An arginine on one of the target's helices meets the starting binder from several sides, touching its backbone, acidic side chains and an aromatic ring. Nearby lies a loop with a pair of prolines, followed by a tyrosine. The target is a bacterial SCP orthologue domain-containing protein from Rothia, possibly just one domain of it, and the binder is a 68-residue minibinder.

Target sequence: MSVRRRVSEADGAAAFAQVRQVFDTVLSGEKPLISAENRDDIEQSFARLPRSARATAVRYALEELATLAPGNSVEVRVPPYGVTQCIAGPRHTRGTPPSVVETNGFIWCALAAGALTWDDASASGLLTASGERSNLSRYFPLF

Starting binder: NNSEPPTPEEREMIAITVRLFLGHAERYRRGELSPAELRMLRRRMRDFERDFPEEAERYLRRVRELLQ

Co-folded model of the target and the binder:
């Protein structure tokens, strides 16, 4: 069953463009990446975006991942904005730990935009990924 | 505007989010939450309080108690 998209392309693209503008205003150079030194400042700028823009950008990226990698074996949680399932494979069954990725909206959008790599986020404790198939590094950046 | 009442879609995510926070706080009480996981939980709680201050006051009190 294909993933049902609830965020329109127009709304998603507009919201994510606002997120990109936040990153572009603070980051510079050939490979503008979020680091421990700049992360808090960029996160504060992201937090000043309207709630609807942050939520729409997060959901747009979640739906893109679910479209690229459809399935129900991994759950991606980005509270308080959204949750999706992705990746083909066996479903989580009762009595076993679920395969889960969890992070916040800022980190999720940074991964989606390519402003932060999966490996750096994981090594820095900015996301948690547990269970089989939960390393999603090959799908990022999403845009 | 961040002070606007939650939409119906946001209310669904609020319920899910509060359950996730409680689950992590219970893991904390059992010694099952790493320092990095605790930092991330606290960041998510601040995000939640910024966006839904009335709901945070109502629903996160228990979460905060468990994290003491």
């Amino acid at each position: 069953m294909s993933v049902r998209r609830r965020v329109s392309e127009a709304d998603g693209a507009a919201a994510f463009a606002q997120v990109r503008q936040v990153f572009d205003t603070v980051l510079s150079g050939e490979k503008p990446l979020i680091s421990a030194e700049n992360r808090d400042d960029i996160e504060q700028s992201f937090a000043r975006l309207p709630r609807s823009a942050r939520a729409t950008a997060v959901r747009y990226a979640l739906e893109e991942l679910a479209t690229l990698a459809p399935g129900n074996s991994v759950e991606v949680r980005v509270p308080p904005y959204g949750v999706t399932q992705c990746i083909a494979g066996p479903r989580h069954t009762r009595g076993t730990p679920p395969s889960v990725v969890e992070t916040n909206g800022f980190i999720w959008c940074a991964l989606a935009a390519g402003a932060l790599t999966w490996d750096d986020a994981s090594a820095s404790g900015l996301l948690t990924a547990s269970g089989e198939r939960s390393n999603l590094s090959r799908y990022f950046p999403l845009f | 505007n961040n002070s606007e009442p939650p939409t119906p879609e946001e209310r669904e995510m609020i319920a899910i989010t509060v359950r996730l926070f409680l689950g992590h706080a219970e893991r904390y009480r059992r010694g099952e939450l790493s320092p990095a996981e605790l930092r991330m939980l606290r960041r998510r709680m601040r995000d939640f309080e910024r966006d839904f201050p009335e709901e945070a006051e109502r629903y996160l009190r228990r979460v905060r108690e468990l994290l003491q």

All structures here are computed, so every effect on binding is a prediction rather than a measurement. Each mutant is made from, and compared with, the best design so far, called the baseline. Edits are always in the binder.

Q: What happens with tyrosine in place of Met40, in the binder's second helix?

A: Predicted affinity decreases sharply. Met40 rests against the target's Leu126, whereas the mutant cannot be placed reliably on the target. A rigid, bulky ring may not fit where flexible methionine does. The starting design remains the baseline.

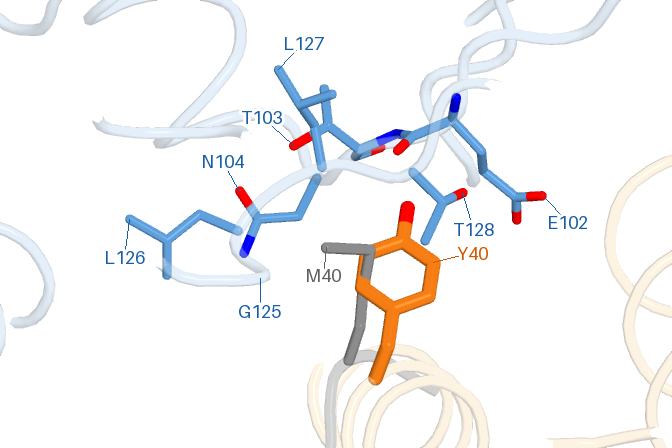
Tyrosine in place of Met40 near the target's Asn104 and Leu126, with the old side chain gray, the new one orange and target residues blue. Dashes in these pictures mark polar contacts in a single prediction; the text counts only contacts that most of the models share.

Q: What about histidine in place of Met13 and glutamine in place of Leu20, both in the first helix?

A: The pair is predicted to weaken binding and is dropped. Met13 lies along the target's Pro80, Tyr81, Gly82 and Val83; histidine keeps Tyr81 and Gly82 and adds a hydrogen bond to the target's Arg59. Leu20 touches the target's Arg77 and Pro79, glutamine only Arg77. Lost nonpolar packing could be the cost, although the binder gains contacts elsewhere and neither edit is tested alone.

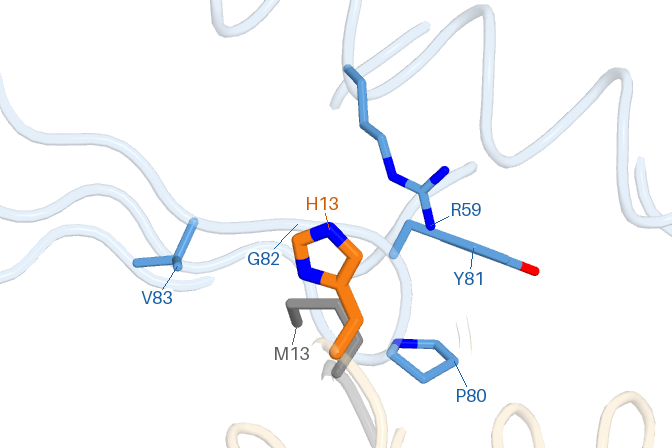
Histidine in place of Met13, with the target's Arg59 and Pro80 through Val83.

Q: How does glutamine in place of Glu10, in the first helix, fare?

A: It is predicted to diminish binding greatly. Glu10 forms a salt bridge with the target's Arg51, and with glutamine no dependable binding arrangement emerges. Since glutamine has nearly the same shape but is neutral, the negative charge appears to be what matters. Glu10 stays.

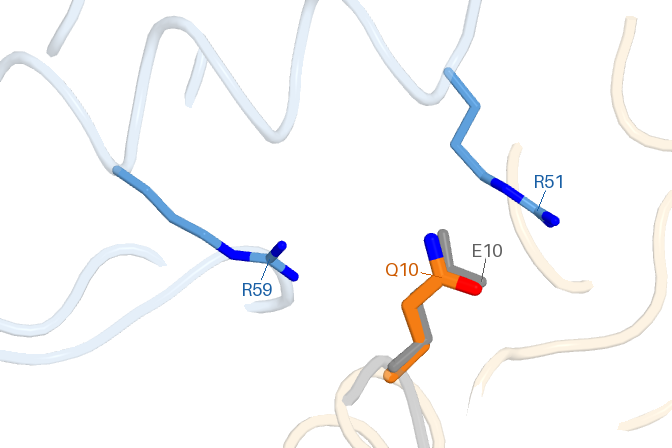
Glutamine in place of Glu10, with the target's Arg51 and Arg59.

Q: What follows from tryptophan in place of Ala36 and asparagine in place of Glu37, in the second helix?

A: Predicted affinity decreases steeply, and both edits are discarded. Ala36 only grazes the target's Gly125, and Glu37 its Thr128, while the mutant's position is uncertain. Such light contacts explain little. Tryptophan might crowd the target's loop, or asparagine might unsettle the binder's helix.

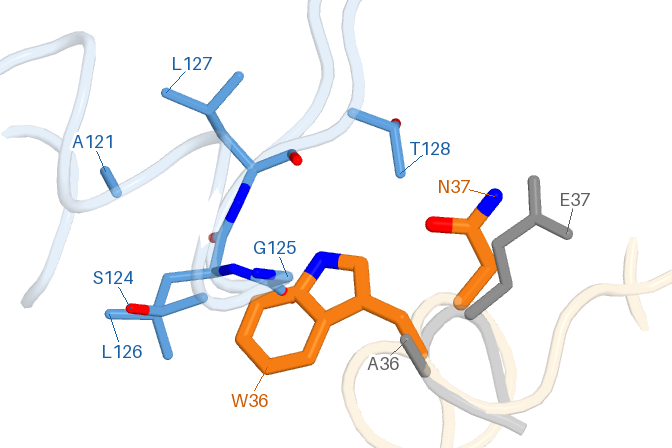
Tryptophan in place of Ala36 and asparagine in place of Glu37, overlaid on the baseline pose near the target's Gly125 and Thr128.

Q: What comes of isoleucine in place of Glu9 and asparagine in place of Met13, in the first helix?

A: Together they are predicted to strengthen binding, and this mutant becomes the baseline. Isoleucine gives up Glu9's salt bridge with the target's Arg59 but packs against both Arg59 and Arg6, whose long side chains offer some nonpolar surface. Asparagine trades methionine's broad contact for a hydrogen bond to the backbone of the target's Tyr81, and still touches that residue. The binder's Glu12 also gains a salt bridge with Arg6. Any of these changes could contribute, so neither edit takes sole credit.

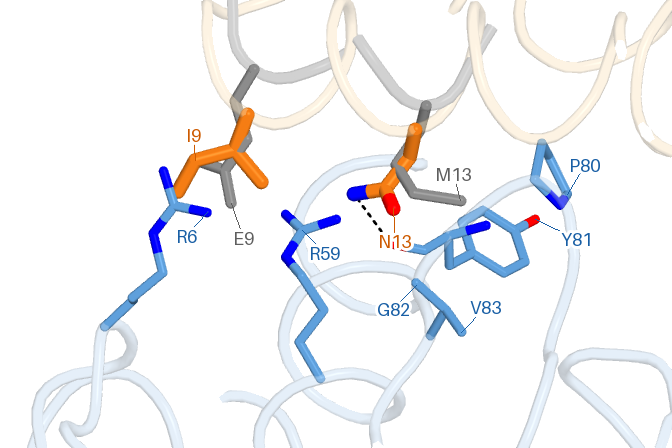
Isoleucine in place of Glu9 and asparagine in place of Met13, with the target's Arg6, Arg59 and Tyr81.

Q: What is the effect of methionine in place of Arg43, in the second helix?

A: Predicted affinity is essentially unchanged. Arg43 merely brushes the target's Asn104 in this baseline, and methionine makes no lasting contact, so there seems little to lose or gain. Arginine is retained.

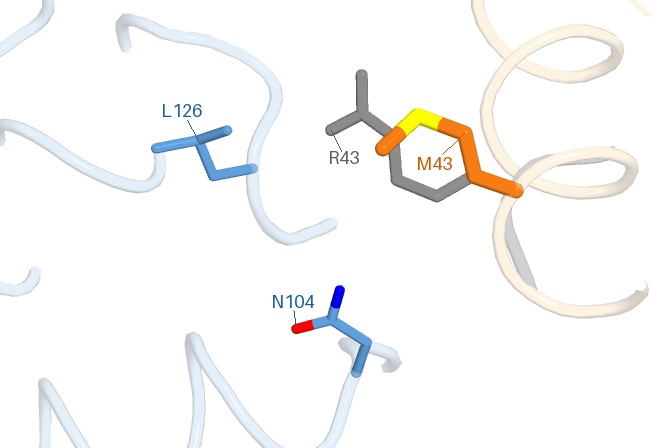
Methionine in place of Arg43, with the target's Asn104 and Leu126.

Q: How does the first helix respond to lysine in place of Glu10 and glutamate in place of Leu20?

A: This combination is predicted to weaken binding severely and is set aside. The baseline pairs Glu10 with the target's Arg51 and packs Leu20 against its Arg77, but the mutant has no trustworthy placement. Lysine would bring a positive charge toward Arg51. Because neutralizing Glu10 is already so costly, that edit could suffice, leaving the effect of glutamate at position 20 unknown.

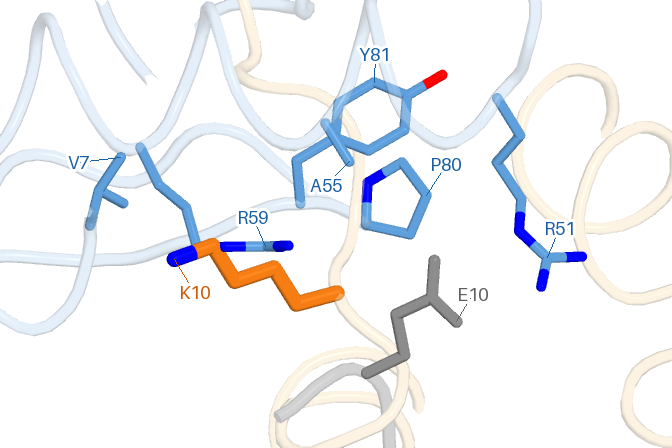
Lysine in place of Glu10, overlaid on the baseline pose near the target's Arg51 and Arg59.

Q: What does aspartate in place of His24, in the first helix, do?

A: Predicted affinity decreases. His24 hydrogen bonds to the target's Glu102, whereas aspartate sets a negative charge beside that acid. Exchanging a hydrogen bond for repulsion probably accounts for the loss, and histidine stays.

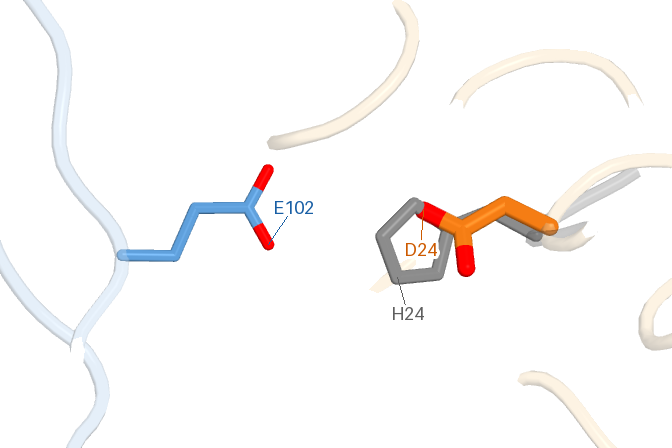
Aspartate in place of His24, with the target's Glu102.

Q: What happens with serine in place of Thr17, in the first helix?

A: The edit is predicted to boost binding and joins Ile9 and Asn13 in the baseline. Threonine touches the target's Pro79 and Pro80, and serine, a methyl group smaller, only Pro80. The gains appear in the binder's second helix: Met40 and Arg44 now pack against the target's Asn104, and Arg43 forms a salt bridge with the target's Asp40. Less bulk over the prolines may let the binder settle more closely.

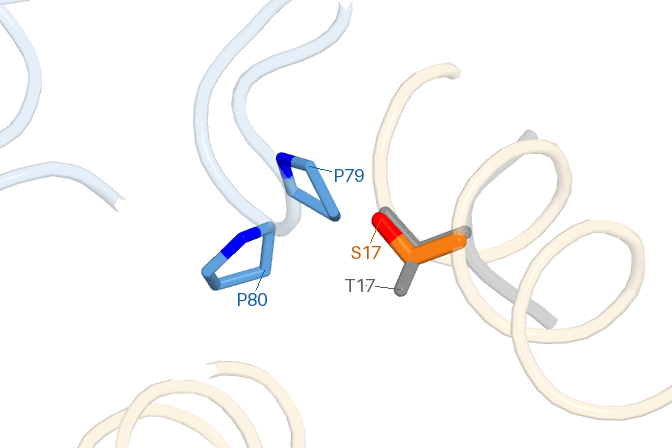
Serine in place of Thr17, with the target's Pro79 and Pro80.

Q: What about tryptophan in place of Phe48 and methionine in place of Asp51, in the second helix?

A: A large decrease in predicted affinity rules out the pair. Phe48 sits against the target's Pro80. The binder's Asp51 forms a salt bridge with the target's Arg54, and both packs against and hydrogen bonds with its Arg51 and Tyr81. The mutant yields no convincing complex. Methionine cannot supply aspartate's charge, and tryptophan may be too large, but their effects cannot be separated.

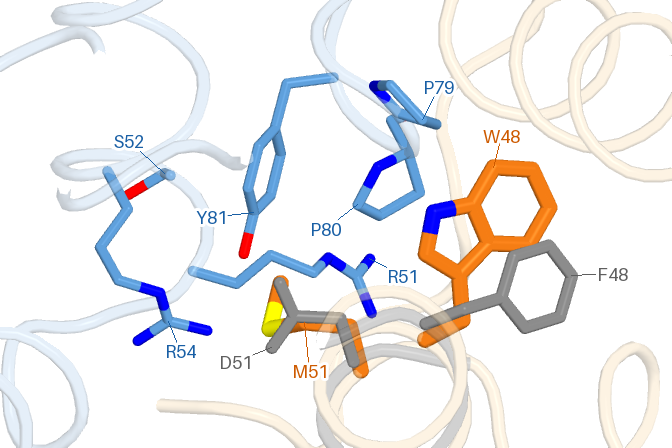
Tryptophan in place of Phe48 and methionine in place of Asp51, overlaid on the baseline pose with the target's Arg51, Arg54, Pro80 and Tyr81.

Q: How does arginine in place of Glu10 fare?

A: It is predicted to diminish binding drastically. The first helix loses its acidic partner for the target's Arg51, and the binder's placement becomes uncertain. Repulsion may contribute, but the glutamine result suggests that losing the negative charge is enough. The baseline keeps Glu10.

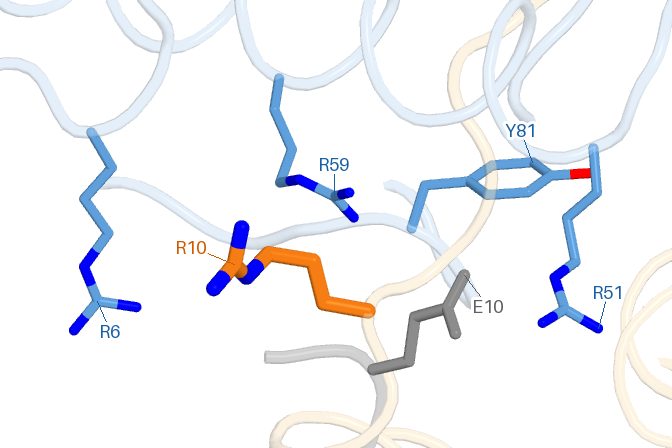
Arginine in place of Glu10, overlaid on the baseline pose near the target's Arg6, Arg51 and Arg59.

Q: What results from threonine in place of Asn13, in the first helix, and valine in place of Arg46, in the second?

A: Predicted affinity decreases markedly, so neither is kept. Threonine hydrogen bonds to the backbone of the target's Pro80 instead of Tyr81, and touches Tyr81 and Gly82. Neither residue at position 46 holds a contact with the target. The second-helix contacts that arrived with Ser17 disappear, although the binder's Ile16 reaches the target's Val83 and Arg44 bonds to the backbone of its Glu102. The binder may have shifted, or these branched side chains may suit helices poorly; which edit is responsible is unclear.

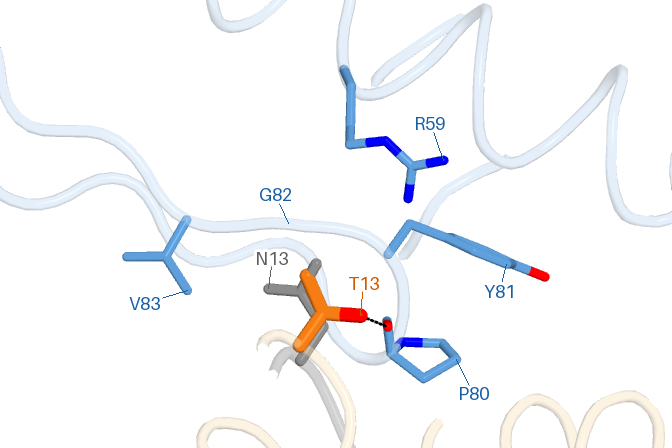
Threonine in place of Asn13, with the target's Pro80, Tyr81 and Gly82.

Q: What is the effect of tyrosine in place of Asp47, in the second helix?

A: Tyrosine is predicted to weaken binding greatly and is not adopted. Although Asp47 lies near the like charge of the target's Glu43, it packs against the target's Pro80 and hydrogen bonds to its Asn104. The mutant finds no reliable fit, perhaps because the ring is too bulky here or cannot reproduce that bond.

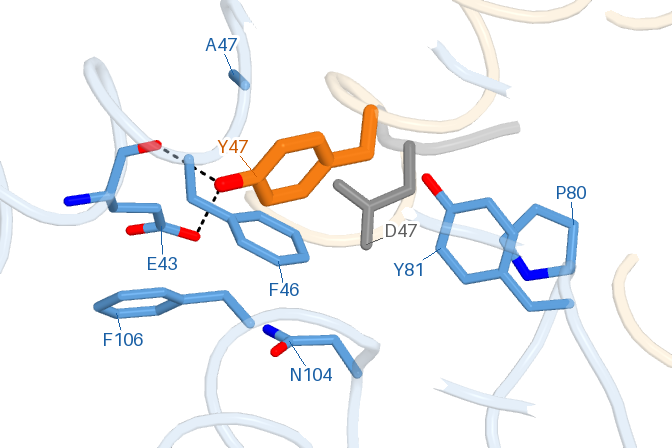
Tyrosine in place of Asp47, with the target's Glu43, Pro80 and Asn104.

Q: What does asparagine in place of Phe52, in the loop after the second helix, do?

A: Predicted affinity decreases by a wide margin. Phe52 packs against the target's Arg51 and Pro80, both good partners for an aromatic ring. Small, polar asparagine probably cannot fill that space, and the modelled complex becomes unreliable. Phenylalanine remains.

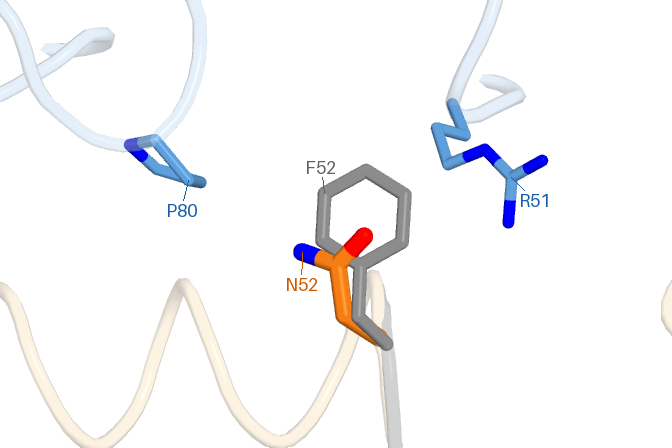
Asparagine in place of Phe52, overlaid on the baseline pose with the target's Arg51 and Pro80.

Q: What happens with alanine in place of both Glu10 and Asp47, one in each helix?

A: The double edit is predicted to diminish binding sharply and is dropped. Alanine can form neither Glu10's salt bridge with the target's Arg51 nor Asp47's hydrogen bond to its Asn104, and no credible arrangement is found. Losing Glu10 could explain this alone, so little is learned about position 47.

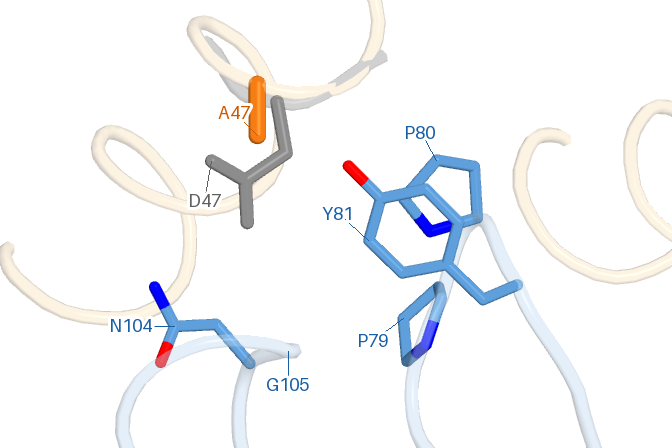
Alanine in place of Asp47, overlaid on the baseline pose near the target's Pro80 and Asn104.

Q: How does lysine in place of Arg43, in the second helix, compare?

A: Predicted affinity holds about level, and the baseline stands. By now Arg43 forms salt bridges with the target's Asp40 and Glu43, while lying near its positive Arg39. Lysine keeps only the Glu43 bridge, and the binder's Asn2 and Asp47 lose hydrogen bonds to the target's Arg51 and Asn104. Together with the methionine result, this suggests a tolerant position.

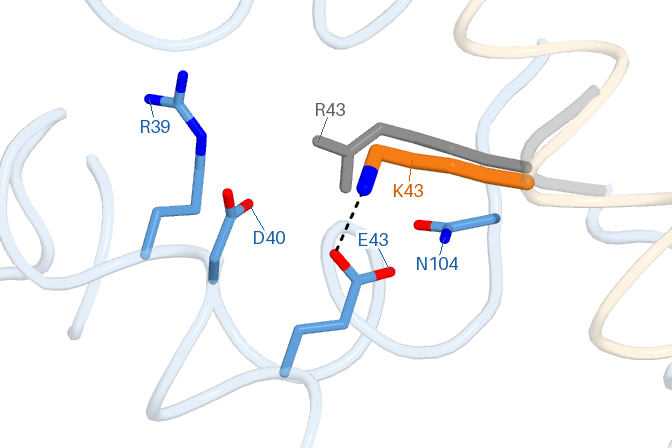
Lysine in place of Arg43, with the target's Arg39, Asp40 and Glu43.

Q: What follows from leucine in place of Glu12, in the first helix?

A: It is predicted to weaken binding substantially, and Glu12 stays. Glutamate forms a salt bridge with the target's Arg6, whereas leucine has no persistent contact. The binder's Met40 also parts from the target's Asn104, and Arg43 from its Asp40. The Arg6 bridge may therefore help position the whole binder.

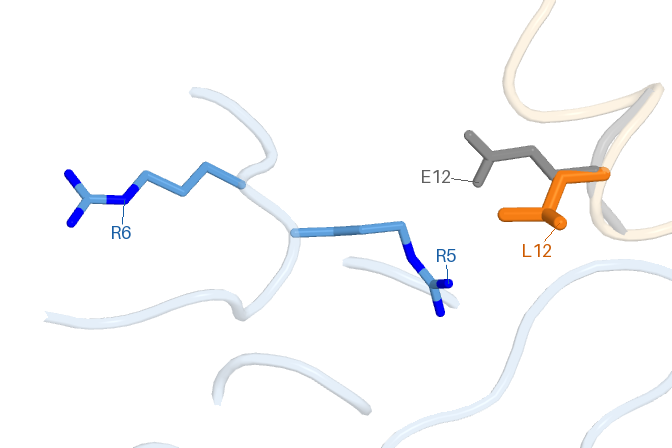
Leucine in place of Glu12, with the target's Arg5 and Arg6.

The best design overall has isoleucine in place of Glu9, asparagine in place of Met13 and serine in place of Thr17. It is predicted to bind far more strongly than the starting design, and its interface is modelled with confidence.

Final binder: NNSEPPTPIERENIAISVRLFLGHAERYRRGELSPAELRMLRRRMRDFERDFPEEAERYLRRVRELLQ

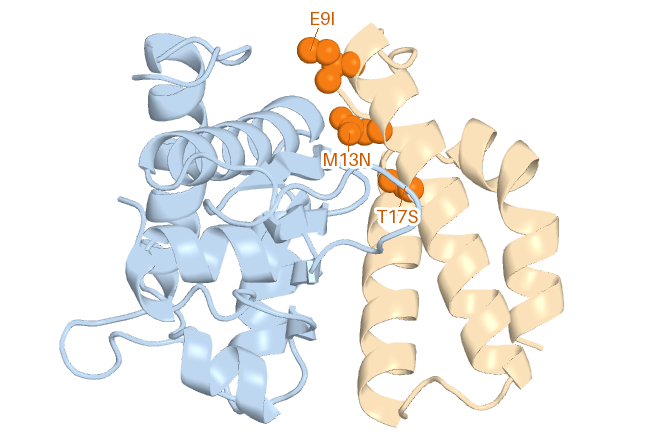
The whole final complex, with the target pale blue, the binder pale orange and side chains that differ from the start as orange spheres.

The predictions favor a binder that meets this target's arginines with acids: Glu10 for Arg51, Glu12 for Arg6, and probably Asp51 for Arg54. At binder position 9, nonpolar isoleucine is favored together with Asn13, which bonds to the target's backbone at Tyr81.

Around the target's Pro80, the preferred arrangement is a small Ser17, a compact, polar Asp47 and the aromatic rings of Phe52 and Phe48, the last tested only in a double edit. The target's Glu102 suits hydrogen bonding from the binder's His24 and pairs with its Arg44, while flexible Met40 covers the target's Asn104 and Leu126. Binder position 43 appears forgiving.

The changes to avoid, on these predictions, are removing the negative charge at binder position 10 or 12, placing an acid at 24, introducing a bulky ring at 40 or 47, and replacing the ring at 52 with a small polar side chain.